User: Which surface does this 88-residue minibinder cover on its target, a transcription regulator PadR N-terminal domain-containing protein from Actinomycetota?

Target: MRKTHSLVQVAAALMEQPTARQWGYDLSQRAGVRSGVLYPTLARMLDEGWLTDGWEDSAAVRGKKRPPRRYYELTEKGCAELGAVLEAARRDARFTGMIGRFA

Starting binder: NENEKASPKEKKKVVKEFKKYMSPEAVELVEEAESGLALNIAKETLIAYVKEGKKKAQDVLADLLEKAKGLSPLDRDMLVFLWYEIFQ

Predicted structure:
Amino acid sequence: MRKTHSLVQVAAALMEQPTARQWGYDLSQRAGVRSGVLYPTLARMLDEGWLTDGWEDSAAVRGKKRPPRRYYELTEKGCAELGAVLEAARRDARFTGMIGRFA
Amino acid sequence: NENEKASPKEKKKVVKEFKKYMSPEAVELVEEAESGLALNIAKETLIAYVKEGKKKAQDVLADLLEKAKGLSPLDRDMLVFLWYEIFQ
């Protein structure tokens, strides 16, 4: 997967909570990327086996009149790969302005 | 999947209407719609928003998502995102 500013932003957000189920709207906010950037990035990570996905149980939203949410979870491969992406980004001048977001 | 790709012409029309009432993020979500079904659900949501406001639009969208058959995971997630964006 090509290293891009968007990839680094999404990777940082995912790696903030590497064992958690994470939601698209929450990831967009935390990564600071728009949905039009987020979803192609997540799709590539799913294709690479870096993420798995699923859906909220209908019971969790019963009576709340909101739709079940799609969640994303890092795989073991994904944790290793995104760790490498972030490590490389810390050394790369193109991403210097993002260092505080990785801490 | 019986839902074909969204017509580019129809998508431009729906996007133009979204730009009148909705946030730039909501417009971008509709631009990402893959199927005609997803585009139609977004359109019906906007109609409800214009006629009856944000809460009704959210109720309509949730109902349409529950009943929808054949939406791709991407289109479904995009419409869930839209559900949250309506109150922005």

Model: It covers a helical patch of the target around Tyr25, Ser35 and Tyr39, with Arg34 in an adjoining loop; strands carrying Trp55, Arg70 and Tyr72; and a positively charged loop from Lys65 to Arg69. The binder's helix 5 makes most of the contact, helped by helices 2 and 4. The structures and binding effects here are all computed predictions, not measurements.

User: I'm thinking about W83Y for the binder. Is it worth it?

Model: Probably not; binding is predicted to fall sharply. The binder's Trp83, in helix 5, rests against the target's Arg66 and Pro67. Tyrosine's smaller ring may cover that loop less well, though the mutant has no reliable bound model to confirm it. Trp83 stays.

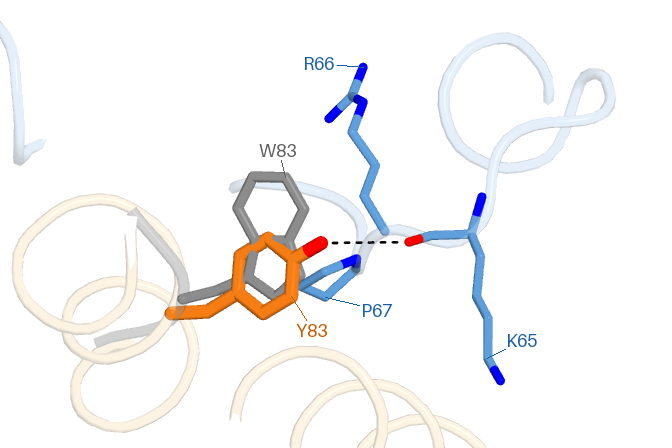
W83Y beside the target's Lys65, Arg66 and Pro67, with the old side chain gray, the new one orange and target residues blue. Here and below, any dashes link polar atoms that lie close in one sampled model; the discussion ignores those that don't recur across predictions.

User: What would you expect from Q88L?

Model: Expect weaker binding than the starting design's. Gln88, at the binder's tail, hydrogen-bonds to the target's Tyr25. Leucine's side chain cannot form such a bond, a plausible cause, although the mutant's placement is uncertain.

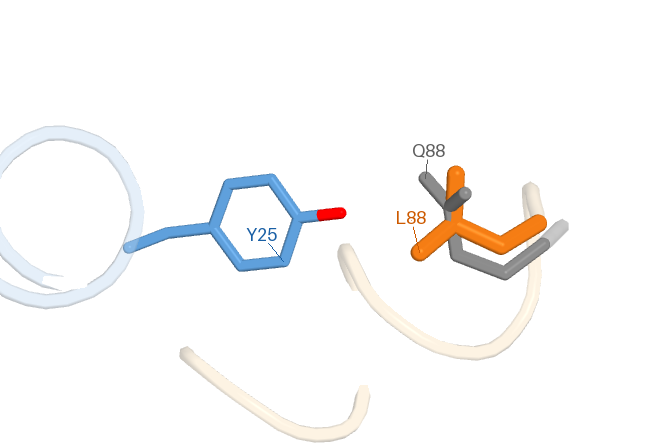
Q88L with the target's Tyr25.

User: Is F81M likely to harm binding?

Model: Yes, it is predicted to be harmful. Phe81, in the binder's helix 5, sits among the target's Gly24, Tyr25, Ser28, Ser35 and Tyr39. Flexible methionine may fit between the tyrosines less well than a flat ring, but its position cannot be modelled with confidence.

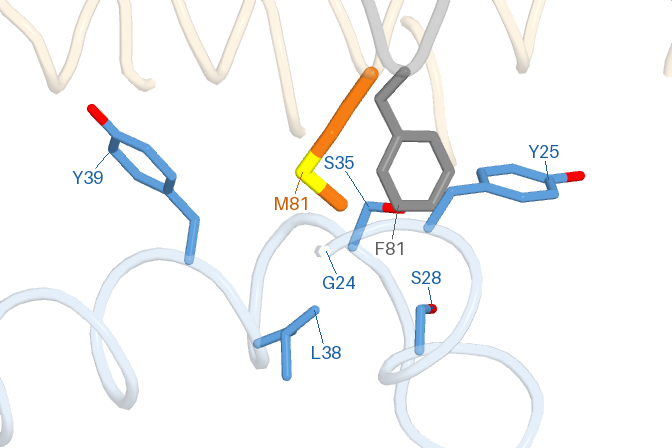
F81M among the target's Gly24, Tyr25, Ser28, Ser35 and Tyr39.

User: Does F81S reduce the binder's affinity?

Model: No, predicted affinity stays about the same. Ser81 gives up much of the ring's packing, but still touches the target's Tyr25 and hydrogen-bonds to its Tyr39. The binder's Glu85 also gains a hydrogen bond to Tyr25. These polar bonds may offset the lost packing. With no net gain, Phe81 stays.

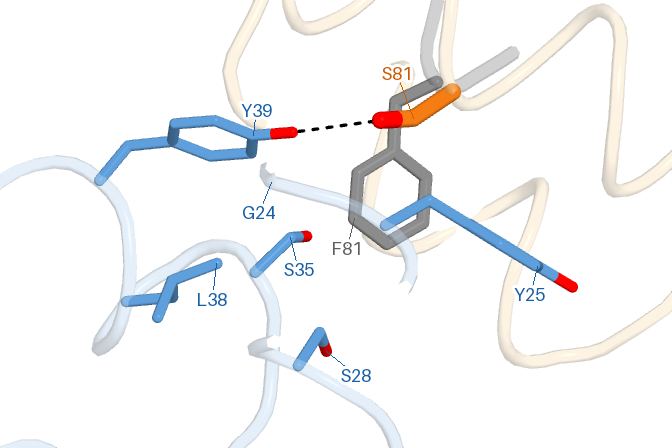
F81S with the target's Tyr25, Tyr39 and their neighbours.

User: Is the P73R mutant worse at binding than the best design so far?

Model: Yes, it is predicted to be far worse. Pro73, in the binder's helix 5, only grazes the target's Trp55 and Arg70. No dependable complex emerges for the mutant; a long, positive side chain could crowd this spot and repel Arg70.

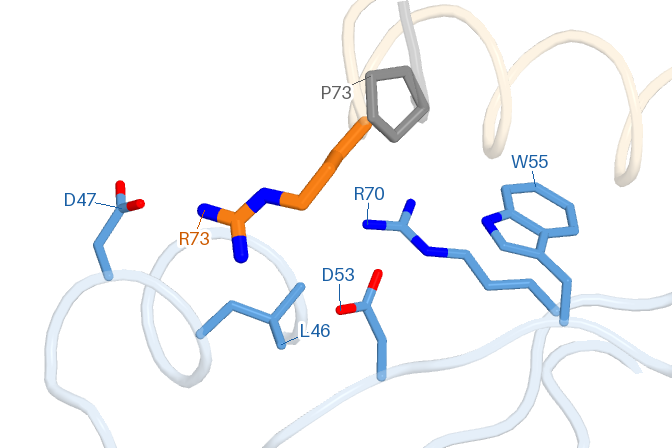
P73R near the target's Asp53, Trp55 and Arg70.

User: Is D77V deleterious to binding?

Model: Yes, severely so in the prediction. The binder's Asp77, in helix 5, lies against the target's Tyr39 and Arg70 and hydrogen-bonds to its Tyr72. The mutant's placement is unresolved, but valine offers neither a hydrogen-bonding group nor a negative charge beside Arg70, which may explain the loss.

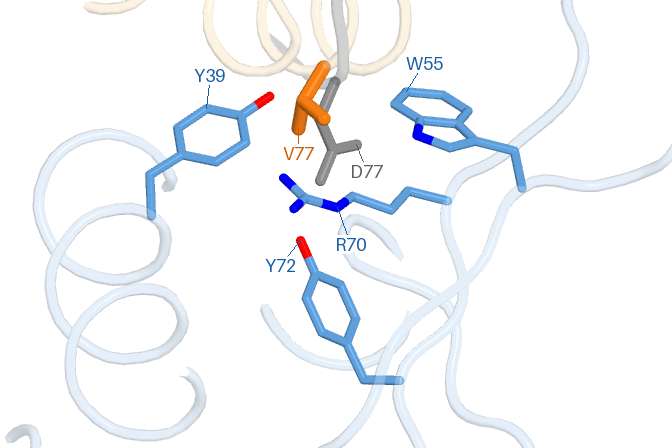
D77V with the target's Tyr39, Trp55, Arg70 and Tyr72.

User: Would A62L be worth making?

Model: Probably, yes. A gain in binding is predicted. Ala62, in the binder's helix 4, hardly reaches the target's Lys65 and Pro67, whereas leucine settles against both and against Arg66. The longer nonpolar side chain probably buries the proline ring and the hydrocarbon parts of its neighbours. A62L is carried forward.

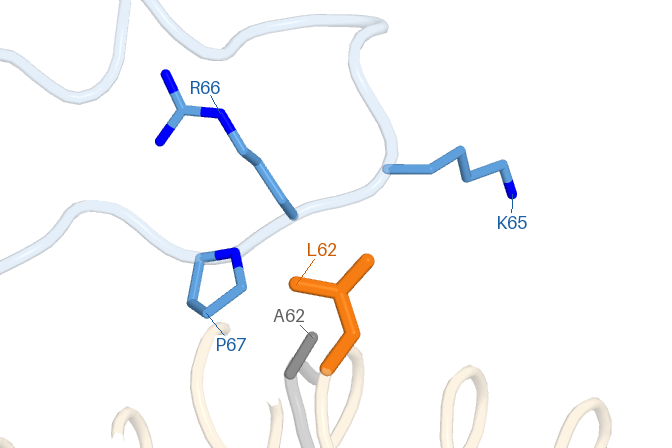
A62L beside the target's Lys65, Arg66 and Pro67.

User: What should I expect if Y84G is added to that?

Model: Expect much weaker binding. The binder's Tyr84 spans the target's Tyr25, Pro67 and Arg69, linking the helical patch to the loop. Glycine removes that ring and may also loosen helix 5, though there is no trustworthy bound structure to check. Tyr84 stays.

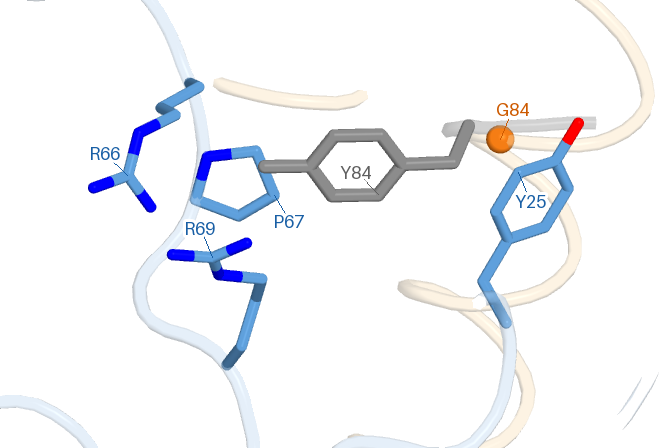
Y84G laid onto the earlier design's pose, with the target's Tyr25, Pro67 and Arg69.

User: Is Q58E likely to be harmful?

Model: No, it is predicted to help. Gln58, in the binder's helix 4, has no lasting contact with the target, while glutamate lies against the target's Lys65 and forms a salt bridge, the likely source of the gain.

Elsewhere, the binder's Glu32 gains hydrogen bonds to the target's Ser35 and Gly36 backbone, and its Tyr84 bonds to the target's Arg69, while its Glu25 and Leu29 lose their hold on Ser35. Q58E joins A62L.

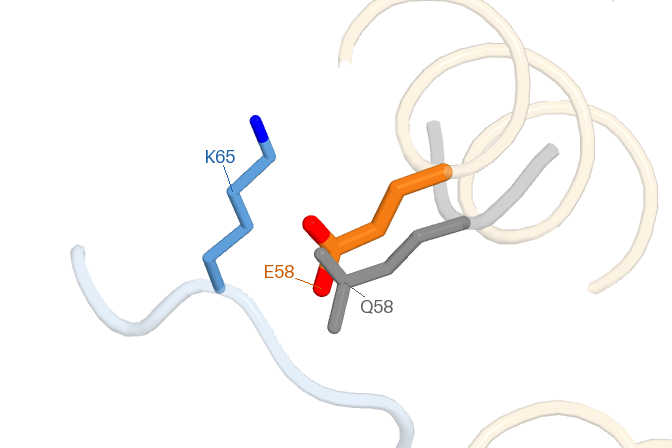
Q58E with the target's Lys65.

User: Does F81K lower affinity?

Model: Yes, predicted affinity drops greatly. Of the ring's target partners, Lys81 keeps only Tyr39. The binder's Glu32 loses its hydrogen bonds, and its Glu28 stops packing against the target's Arg34. New contacts, including a salt bridge from the binder's Asp77 to the target's Arg70, do not compensate. Since serine is tolerated here, the trouble may be burying a charge rather than polarity itself.

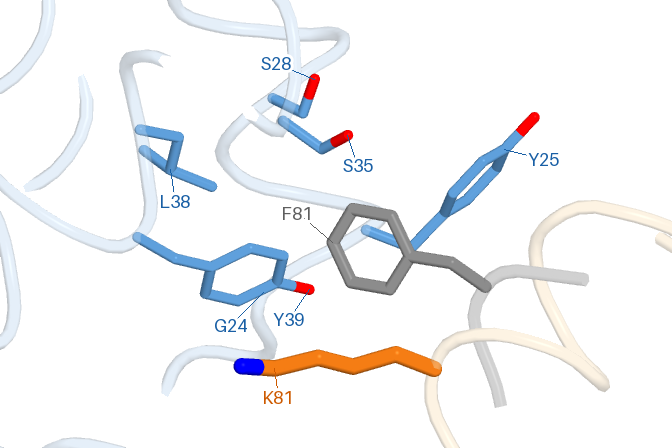
F81K among the target's Tyr25, Ser28, Ser35 and Tyr39.

User: Does the L62E mutant bind worse than the best design so far?

Model: Yes, far worse, by prediction. The binder's Leu62 covers the target's Lys65, Arg66 and Pro67, and with glutamate no convincing complex appears. Despite the loop's positive charge, this spot seems to need nonpolar bulk, consistent with leucine also beating alanine.

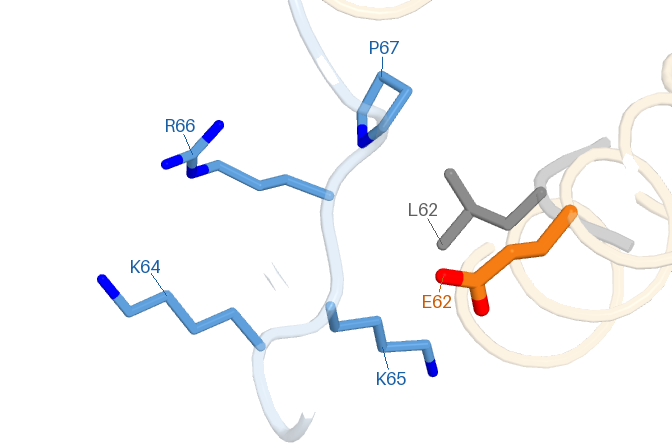
L62E laid onto the earlier design's pose, beside the target's Lys64 through Pro67.

User: Would E58R be deleterious?

Model: Yes, it is predicted to weaken binding. The binder's Arg58 makes no steady target contact, so the salt bridge to the target's Lys65 is gone, and the other contacts that shift with Q58E shift back. Glutamate beating both glutamine and arginine suggests that the negative charge matters. Glu58 stays.

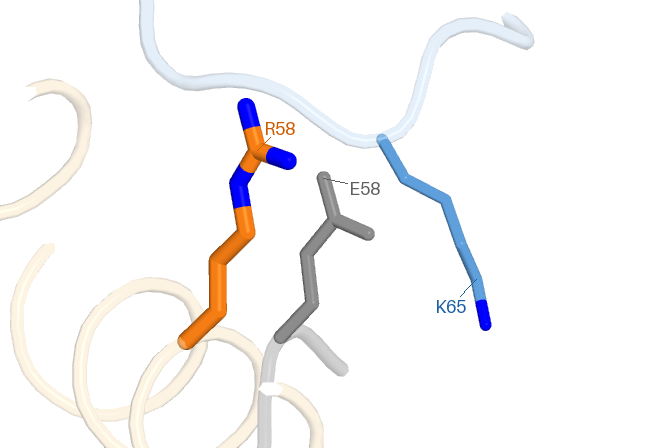
E58R with the target's Lys65.

User: I'm considering E28D. Is it worth it?

Model: Not for binding; little difference is expected. Glu28, in the binder's helix 2, lies along the target's Arg34 and forms a salt bridge with it. The shorter aspartate loses the packing but keeps the bridge, while hydrogen bonds and packing reshuffle elsewhere. Charge seems to count for more than length. Glu28 is retained.

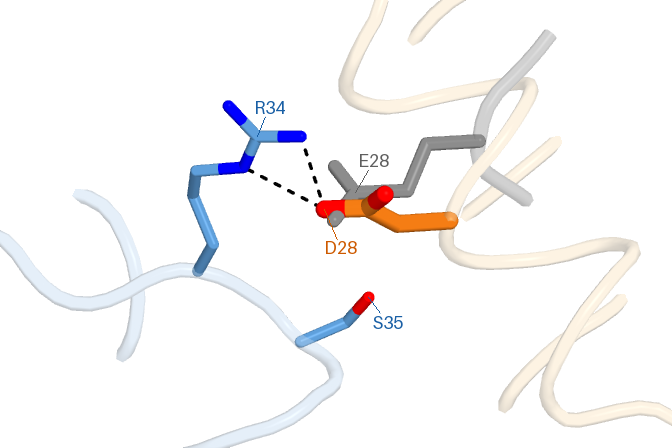
E28D beside the target's Arg34 and Ser35.

User: And what would you expect from E28K?

Model: Expect a large loss of binding. Lysine replaces the acidic partner of the target's Arg34 with a like charge. The mutant cannot be placed reliably, but repulsion would fit with aspartate being tolerated.

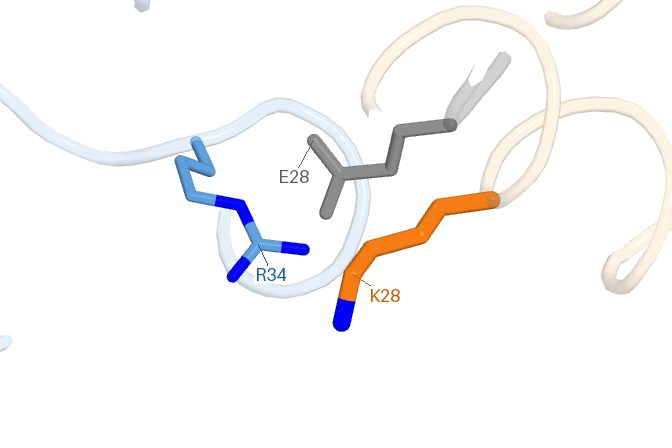
E28K with the target's Arg34.

User: Is P73N likely to hurt binding?

Model: No, a large benefit is predicted. Where the binder's proline only brushes the target's Trp55 and Arg70, asparagine fits against both and hydrogen-bonds to Trp55. The binder's Glu25 also comes to rest on the target's Arg34. A compact, neutral, polar side chain appears to supply a bond without arginine's bulk or charge. P73N is carried forward with A62L/Q58E.

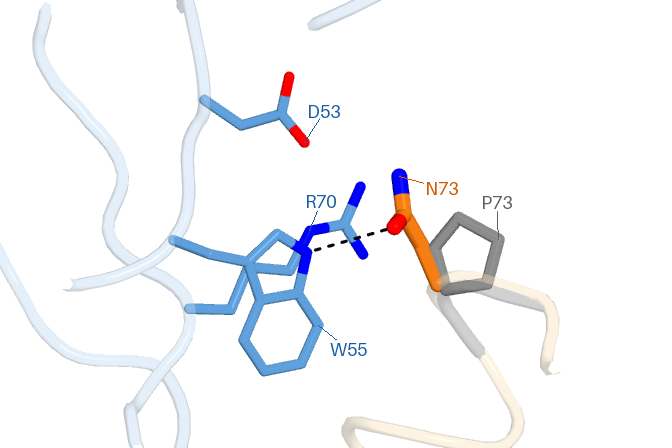
P73N near the target's Asp53, Trp55 and Arg70.

User: Does R76E reduce affinity for the target?

Model: Yes, computed affinity falls steeply. The binder's Arg76, in helix 5, leans on the target's Trp55. Arginine's flat, positive end suits an aromatic ring, and the shorter, negative glutamate probably cannot substitute, though the mutant's bound arrangement is uncertain.

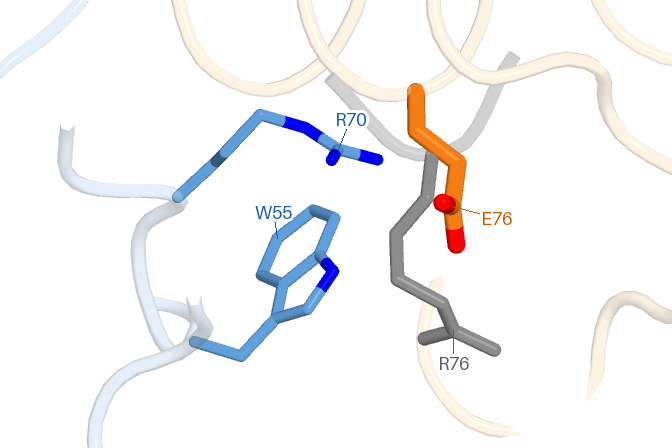
R76E with the target's Trp55 and Arg70.

User: Is the L29V mutant worse than the best design so far?

Model: No, it is predicted to bind better. At this position in the binder's helix 2, both residues only skim the target's Ser35, so direct contact does not explain the gain.

The effect may be indirect. The binder's Glu28 and Glu32 gain contact with the target's Gly36, while its Glu25 leaves Arg34. The binder's Asp77 now bonds to the target's Tyr39 through its side chain instead of its backbone, and stops packing against Trp55. L29V is kept.

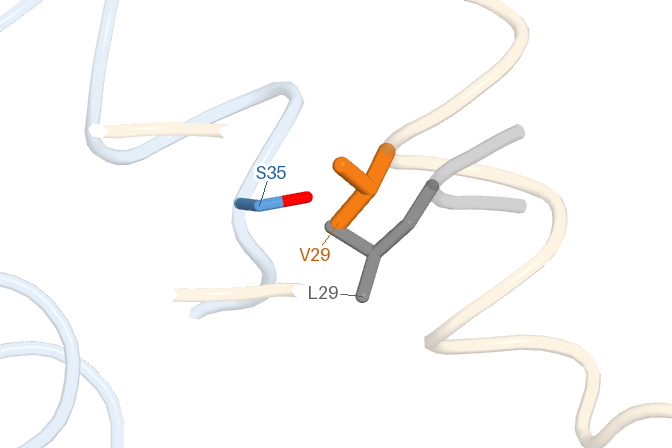
L29V beside the target's Ser35.

User: Is F81M deleterious in this newer design?

Model: Yes, it is again predicted to weaken binding. The binder's Met81 reaches the target's Gly24, Tyr25 and Tyr39 but misses Ser28 and Ser35. The binder's Met78 also leaves Tyr39, and its Asp77 returns to a backbone bond there. Methionine seems to lose some of the ring's coverage without serine's compensating hydrogen bond. Phe81 stays.

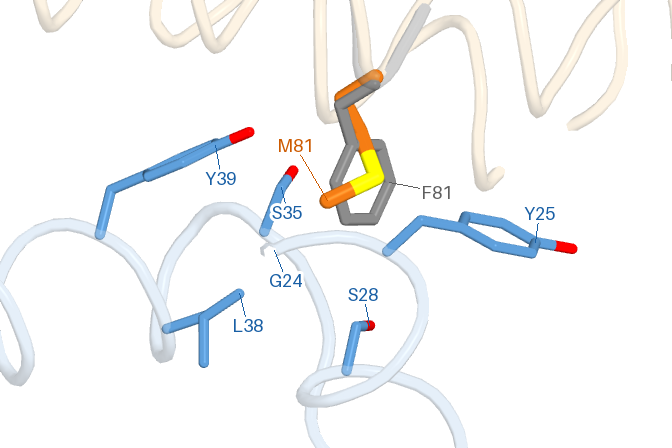
F81M with the target's Gly24, Tyr25, Ser28, Ser35 and Tyr39.

User: What about D59F? Is that worth making?

Model: Not for binding, which is expected to stay about level. Asp59, in the binder's helix 4, forms a salt bridge with the target's Lys65. Phenylalanine finds no steady partner, and the binder's Glu58 loses its bridge to Lys65 too. The contacts do not explain why this costs so little, which cautions against treating those bridges as essential. Asp59 stays.

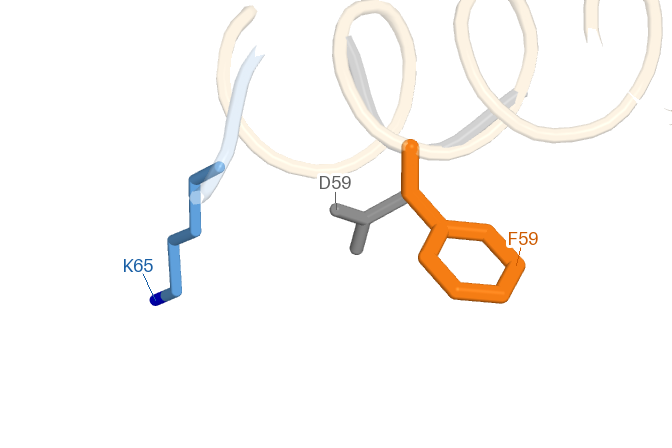
D59F with the target's Lys65.

User: Which design is best overall, and what does this target want from a binder?

Model: The best carries L29V/Q58E/A62L/P73N. It is predicted to bind far better than the starting design, with a confidently modelled interface.

Final binder: NENEKASPKEKKKVVKEFKKYMSPEAVEVVEEAESGLALNIAKETLIAYVKEGKKKAEDVLLDLLEKAKGLSNLDRDMLVFLWYEIFQ

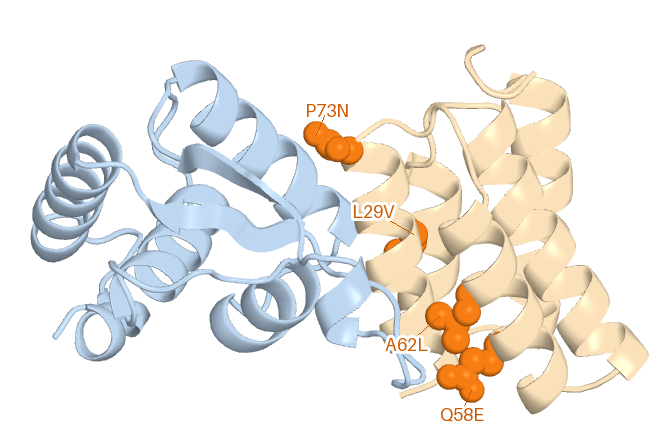
The final complex, with the target pale blue, the binder pale orange and the side chains of L29V/Q58E/A62L/P73N as orange spheres.

The predictions favor an interface carried by the binder's helix 5. They favor a compact hydrogen-bonding residue at 73 and arginine at 76 against the target's Trp55, with aspartate at 77 among the target's Tyr39, Arg70 and Tyr72. Tryptophan at 83 and tyrosine at 84 cover the target's loop, and glutamine beats leucine at 88. Position 81 accepts either phenylalanine's broad packing or serine's hydrogen bond.

On the flanks, they favor leucine at binder position 62 against the target's Pro67, glutamate at 58 near its Lys65, and either acidic residue at 28 facing its Arg34. Valine is preferred at 29, for unclear reasons.

They disfavor positive charge at binder positions 28, 58, 73 and 81, methionine at 81, nonpolar replacements at 77 and 88, and smaller side chains at 83 and 84. They also disfavor glutamate at 62 and 76: even on this positively charged surface, an acid appears to be a poor trade for a side chain that already packs well.